# Binder contacts on a Spirochaetales RNA 2',3'-cyclic phosphodiesterase

A loop proline, surrounded by binder side chains, marked the site on this RNA 2',3'-cyclic phosphodiesterase from Spirochaetales. The starting design was a 78-residue helical minibinder. All structures and outcomes below were computed with a structural model, and although plausible, they remain untested by experiment.

Target sequence: MRLFYALTFDEQTLRSLSQIQDTLQPLLLKGRRTAINNLHLTLSFLGEQDPRLLANLTKGLQKLPCDPISLEFSQLGMFTKPGGNIIWLGITKSQQLRTLQSYLVSMLKELPVQFTDSPFTEHVTLFRNAHLVSLPETTRLNCSIQAIRLMHSHQVQGVLTYTPISSNYLSEK

Starting binder: MLSDMSKEEKKRFLRQIIDAMYDDDYDPGFYESIYLFEDEEEFKPIVEKMFEIIKNVDATEEEQKKQKKELLEMLDKL

In silico complex, binder last:
Amino acid sequence: MRLFYALTFDEQTLRSLSQIQDTLQPLLLKGRRTAINNLHLTLSFLGEQDPRLLANLTKGLQKLPCDPISLEFSQLGMFTKPGGNIIWLGITKSQQLRTLQSYLVSMLKELPVQFTDSPFTEHVTLFRNAHLVSLPETTRLNCSIQAIRLMHSHQVQGVLTYTPISSNYLSEK
Amino acid sequence: MLSDMSKEEKKRFLRQIIDAMYDDDYDPGFYESIYLFEDEEEFKPIVEKMFEIIKNVDATEEEQKKQKKELLEMLDKL
């Protein structure tokens, strides 16, 4: 099973992301829009994992800090990929997010899980296989997190789908 | 950090980056991890090939399958 841990957003934040996607959509020559239910911020990508580890991964998720998390969206960015670009929205650096990632990494090191502990840019993927001539400027926006989730990345009838396996809902404001 | 990884750990990590190049099920944030290999002399031929391939945003699905196969063959020979 292809697994990852992610932050998912409250309804208001999802609408803000969808409005940014709406603004970008007419500027694309090609591209595939991330569905609203697939919008997320990856904390740790696990890759292919033995399904027998799900119980331990779920238990680890429930032990993570669940204090409210408030982030800020930063600038638009782009990753170059064969067949088309990835258009993403960045996250302003946050000590709270770094601390959470450190707890997650420490928990994973206690498990028989092969994963790579490497830094990468915190981002929310807005479009895949995209061709955008230029990146417009964006306004910084508040980003409110609903939950920390263990996600299964798979194809359902040929559609990329992120299915929550387990969730740790953060405390309300 | 790559400096703390064995050769086999580095190969496994690079395999994940190759998978992320071609598989939408992977988090695309893995792409930035390729830059960690810029100073890795043992991996220089495959890393240079990967940078060349990444610039081809118009690659067809058939071309992408051939690219991935070539990269995995290069990785297996290391």

Each mutant was made from, and compared with, the best design so far, called the reference. All changes were in the binder.

## The central loop and the surroundings of target P82

The mutant carrying D25Q and D27E, both in the binder's central loop, was predicted to bind about as tightly as the starting design, which remained the reference. Q25 replaced a salt bridge to target R2 with a hydrogen bond. The longer E27 kept a hydrogen bond to target T42 and added others to H40 and H123, perhaps offsetting the lost charge pair.

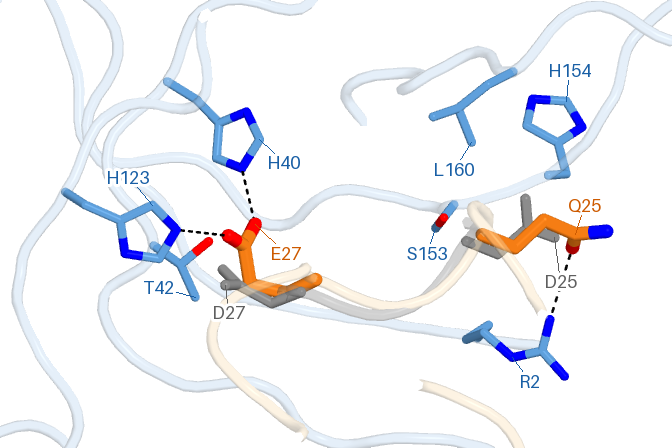
D25Q and D27E near target R2, H40, T42 and H123, with old side chains in gray, new ones in orange and target residues in blue. Only one of the repeated predictions is pictured each time, with dashes for its possible hydrogen bonds; a bond that most other predictions lack is treated as absent in the text.

I54L, in helix 3, gave a predicted gain and became the reference. Isoleucine had rested against target T80, whereas leucine lay against P82. Branching farther from the backbone may have suited the nonpolar proline ring. Binder A20 and G29 also gained backbone hydrogen bonds, to target K81 and T121 respectively.

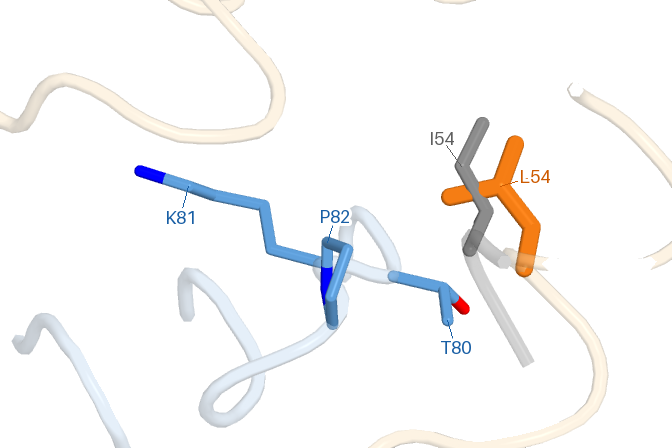
I54L beside target T80, K81 and P82.

With Q64T in helix 4, the modelled interface deteriorated, and the change was dropped. Both side chains touched target P82, so the direct contact did not explain the result. Binder M21 lost its hold on that proline, which may indicate a wider shift in packing.

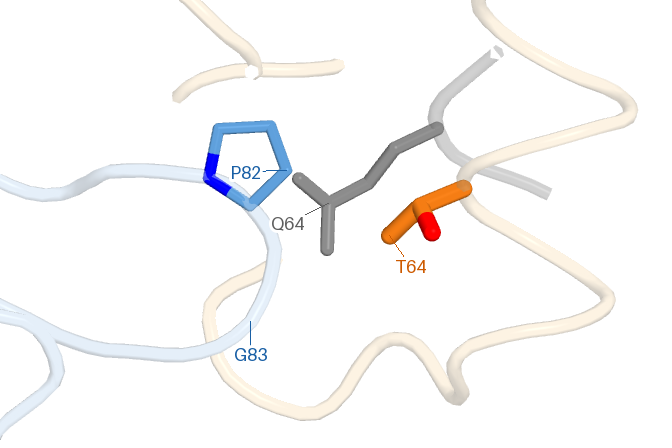
Q64T beside target P82 and G83.

## Helix 1 and the binder's loops

R12P and Q16E together produced a predicted loss and were not kept. R12 had lain against target Q114, while proline made no lasting contact and may have strained helix 1. Q16 had only grazed target F45 and T116. E16 formed a hydrogen bond to the backbone of target E48, but brought two negative charges close together. Either change could have been responsible.

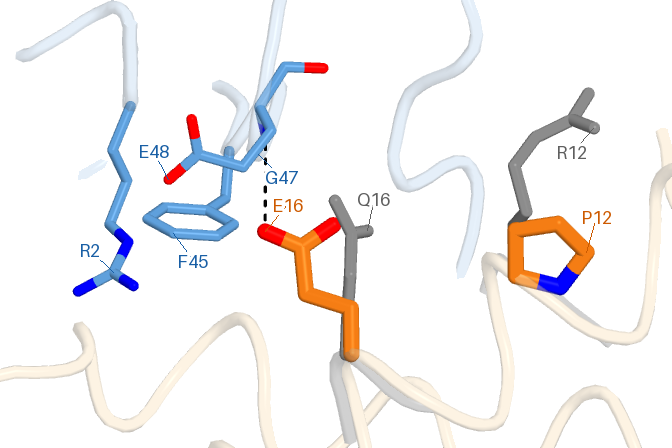
R12P and Q16E with target R2, F45, G47 and E48, the old binder superimposed on the new pose.

The V57T mutant was predicted to bind more tightly and became the reference. In the loop after helix 3, valine had touched target T80 and formed a backbone hydrogen bond with G84. Threonine preserved that bond and added one to target H131. Its hydroxyl probably supplied a polar partner with little difference in bulk.

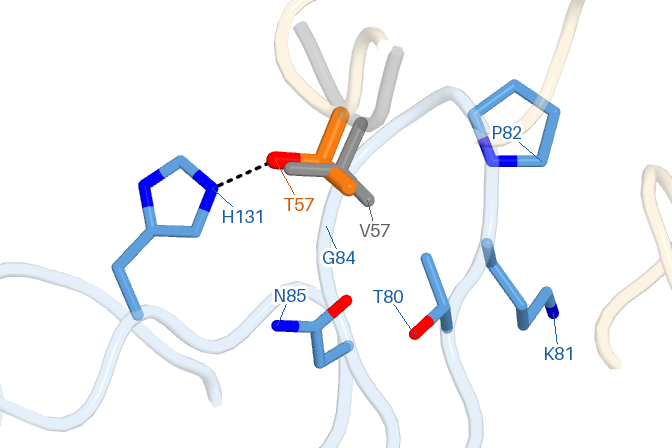
V57T near target T80, G84 and H131.

G29N left the modelled interface about as good as before and was set aside. The backbone hydrogen bond between glycine and target T121 gave way to one from the asparagine side chain, with added packing. Binder D25 and D27 meanwhile lost hydrogen bonds to target S153 and T42, so gains and losses may have cancelled.

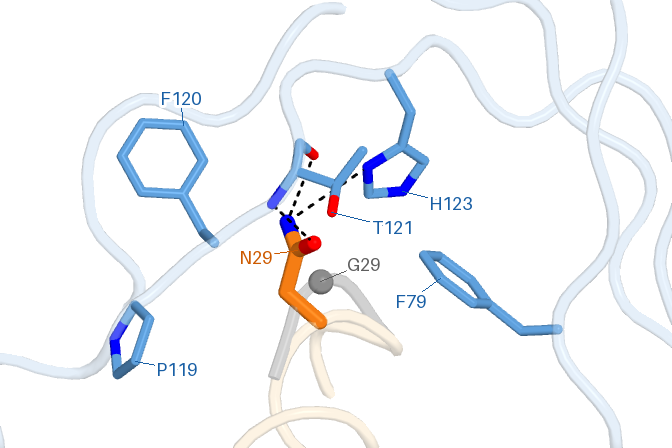
G29N near target F79, F120 and T121.

R12Y made no appreciable difference to predicted binding, and the reference stood. In this reference, arginine only brushed target Q114 and T116. Tyrosine settled against Q114, but more contact at this edge of the site apparently counted for little.

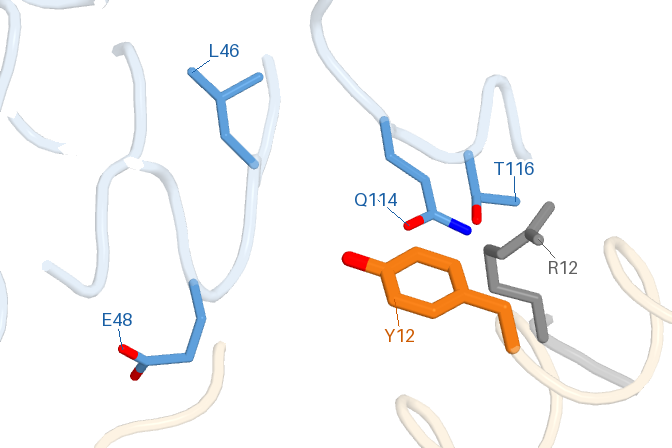
R12Y near target Q114 and T116.

When P28G was combined with G29N, the modelled interface improved, and the double mutant became the reference. P28 had lain against target F79, I86 and H123, and glycine gave up most of that contact. N29 now touched F79 and hydrogen-bonded to T121, while binder D23 and Y26 gained backbone bonds to target K81. Because G29N alone had been neutral, the gain pointed to P28G or to the pairing. Replacing rigid proline with glycine plausibly let the loop reseat, and binder D27 now engaged target T125 and R128.

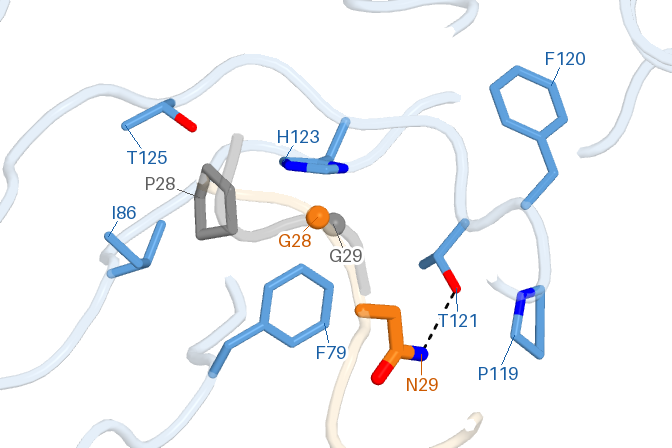
P28G and G29N near target F79, I86, T121 and H123.

## Helix 2 and the adjoining helices

E32Q with S33N, in helix 2, caused a large predicted loss and was discarded. E32 had rested on target P119, whereas Q32 lay against F79. N33 retained the serine's hydrogen bond to target S118. Binder Y26 lost its bonds to target K81 and S118, suggesting that the central loop had been disturbed, although neither change could be singled out.

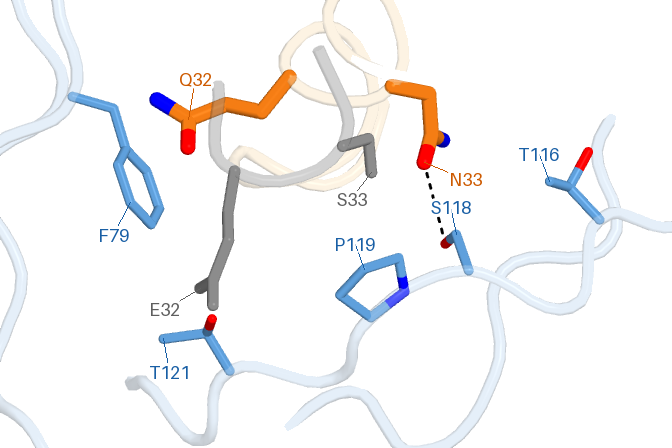
E32Q and S33N near target F79, S118 and P119.

Predicted binding was essentially unaltered by K49L, which was not adopted. Neither lysine nor leucine at this helix 3 position made a persistent contact with the target, consistent with the neutral result.

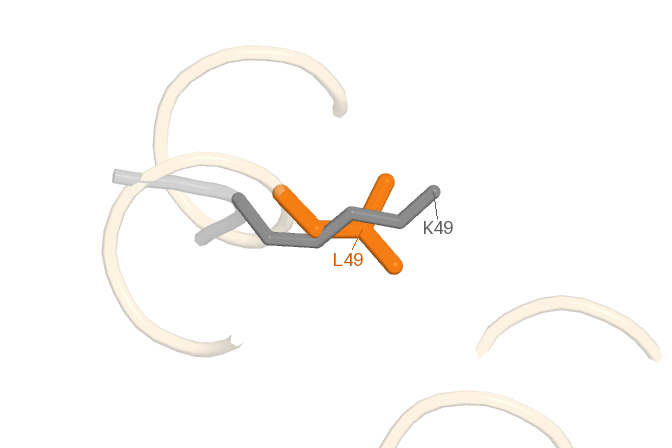
K49L, with no target residue near enough to be shown.

The F13Y mutant was also predicted to bind much like the reference and was not retained. In helix 1, phenylalanine had skimmed target D117, while tyrosine leaned on T116. The hydrogen bond from binder Y26 to target S118 disappeared without a net penalty, suggesting that this bond alone was not decisive.

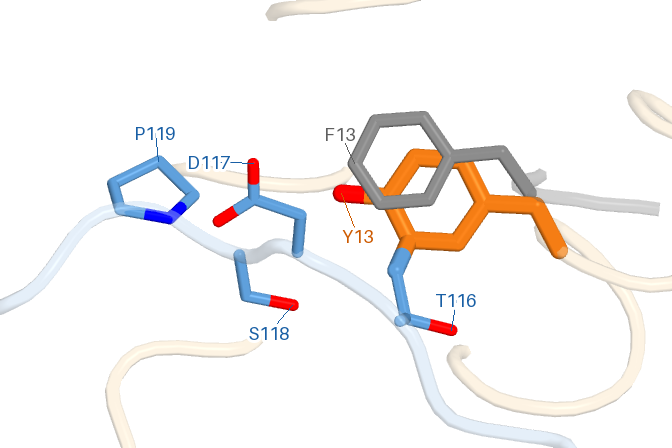
F13Y near target T116, D117 and S118.

## The central loop and the end of helix 3

The D27M mutant was predicted to bind far more weakly and was dropped. Aspartate had formed a salt bridge with target R128 and a hydrogen bond with T125, while also touching I86. Methionine kept only the backbone bond to H123, and binder N29 and S33 lost their hydrogen bonds to the target as well. This polar pocket appeared to favor a carboxylate, in keeping with the earlier tolerance of glutamate.

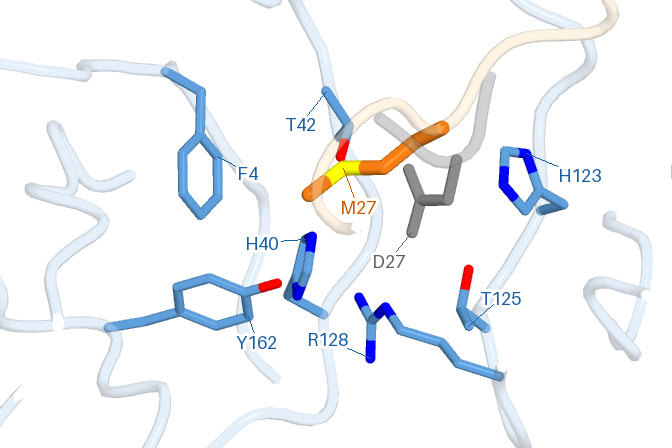
D27M near target H123, T125 and R128.

The modelled interface deteriorated with N29H and D58R, so neither was carried forward. H29 lay against target F120, giving up the asparagine's contacts with F79 and T121. R58 kept the aspartate's backbone bond to target P82 and added contact with H131. Binder D27 also lost its bond to target H123, which hinted at a displaced central loop without isolating the cause.

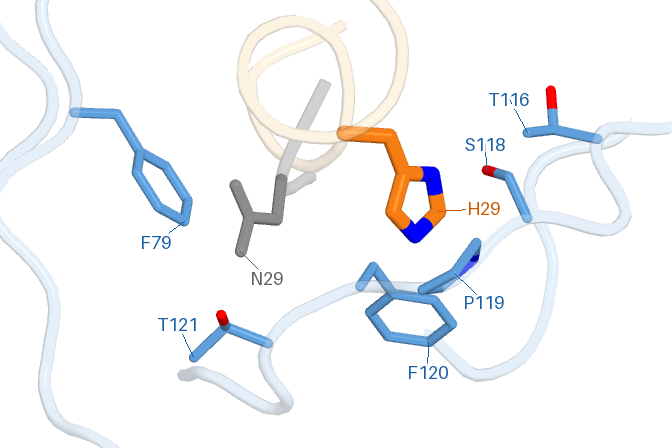
N29H near target F79, F120 and T121.

A large predicted loss followed E32M and N56W, and the reference was retained. M32 made no stable contact where glutamate had met target P119. Tryptophan at 56, like asparagine, barely reached the target's P82 loop, and the salt bridge from binder D25 to target R2 was lost. Both mutants that removed E32 fared much worse, but each carried a second change, so its importance remained an inference.

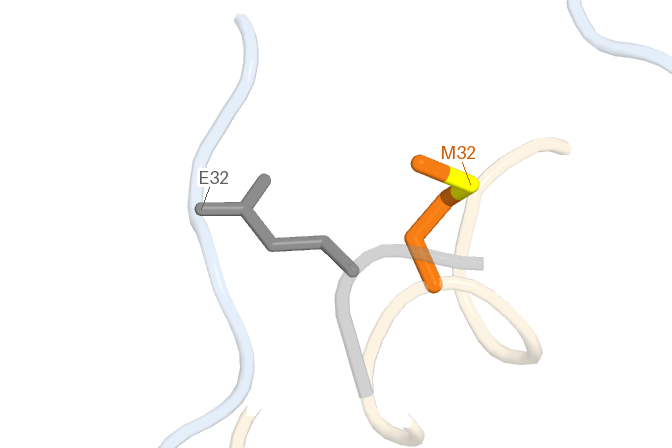
E32M, with the old binder superimposed on the new pose and no target residue near enough to be shown.

D27M combined with L54I was predicted to bind much more weakly and was discarded. This time methionine lay against target F4, H40, T42 and Y162, but it again lacked the bonds to T125 and R128. I54 left target K81 and P82 for T80. D27M alone had already caused a large predicted loss, and the new packing evidently did not rescue the design.

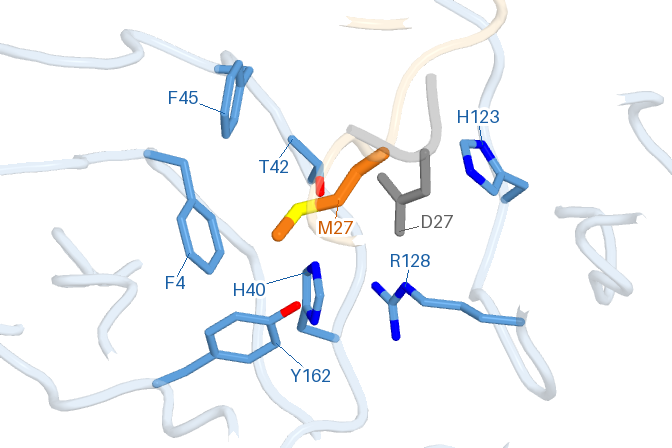
D27M near target F4, H40, T42, R128 and Y162.

I53N led to a predicted loss and was not kept. Isoleucine in helix 3 had packed against target P82, which the smaller, polar asparagine scarcely reached. Binder L54 and T57 also lost contact with target K81, suggesting that nonpolar bulk at 53 supported the neighboring residues.

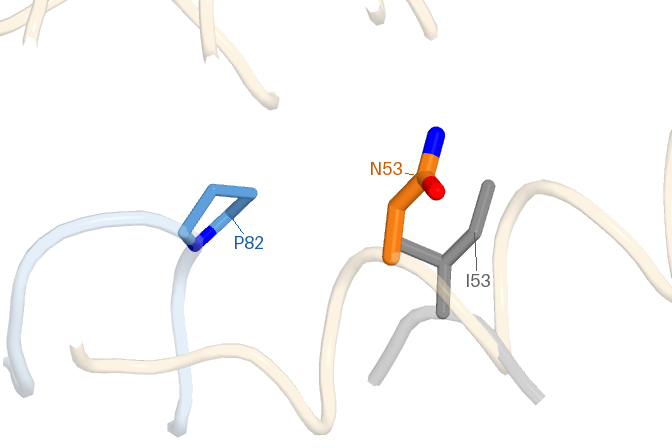
I53N beside target P82.

## What the target wants from a binder

The best design carried P28G, G29N, I54L and V57T. It was predicted to bind far more tightly than the starting design, with a confidently modelled interface.

Final binder: MLSDMSKEEKKRFLRQIIDAMYDDDYDGNFYESIYLFEDEEEFKPIVEKMFEILKNTDATEEEQKKQKKELLEMLDKL

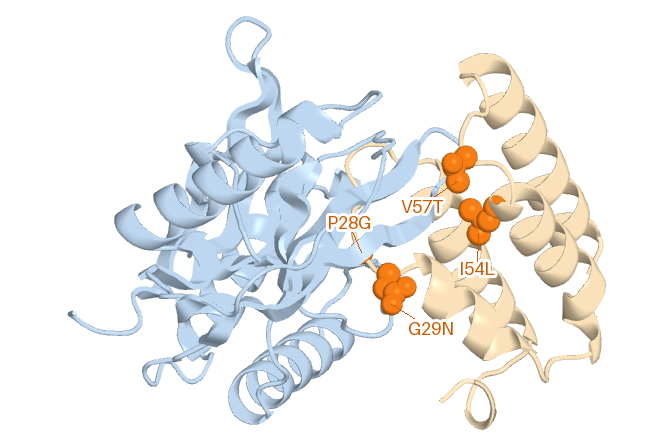
The final complex, with the target in pale blue, the binder in pale orange and side chains that differ from the start as orange spheres.

The predictions favored nonpolar packing around target P82, particularly from binder I53 and L54, alongside M21, Y22 and Q64. Threonine at 57 suited target H131, while the backbone of binder residues 57 to 59 hydrogen-bonded to the target loop carrying P82 and G84.

In the central loop, the predictions favored an acidic side chain at 27, facing target T125 and R128, followed by glycine at 28 paired with asparagine at 29. Binder D23 and D25 formed salt bridges with target R2, and E32 and S33 appeared worth preserving opposite target P119 and S118.

The single changes to avoid, according to the model, were methionine at 27, asparagine at 53 and threonine at 64. Proline in helix 1 and an acid near target E48 were suspect, although they were tested only together. Aromatic swaps at binder positions 12 and 13, and leucine at 49, offered no predicted benefit.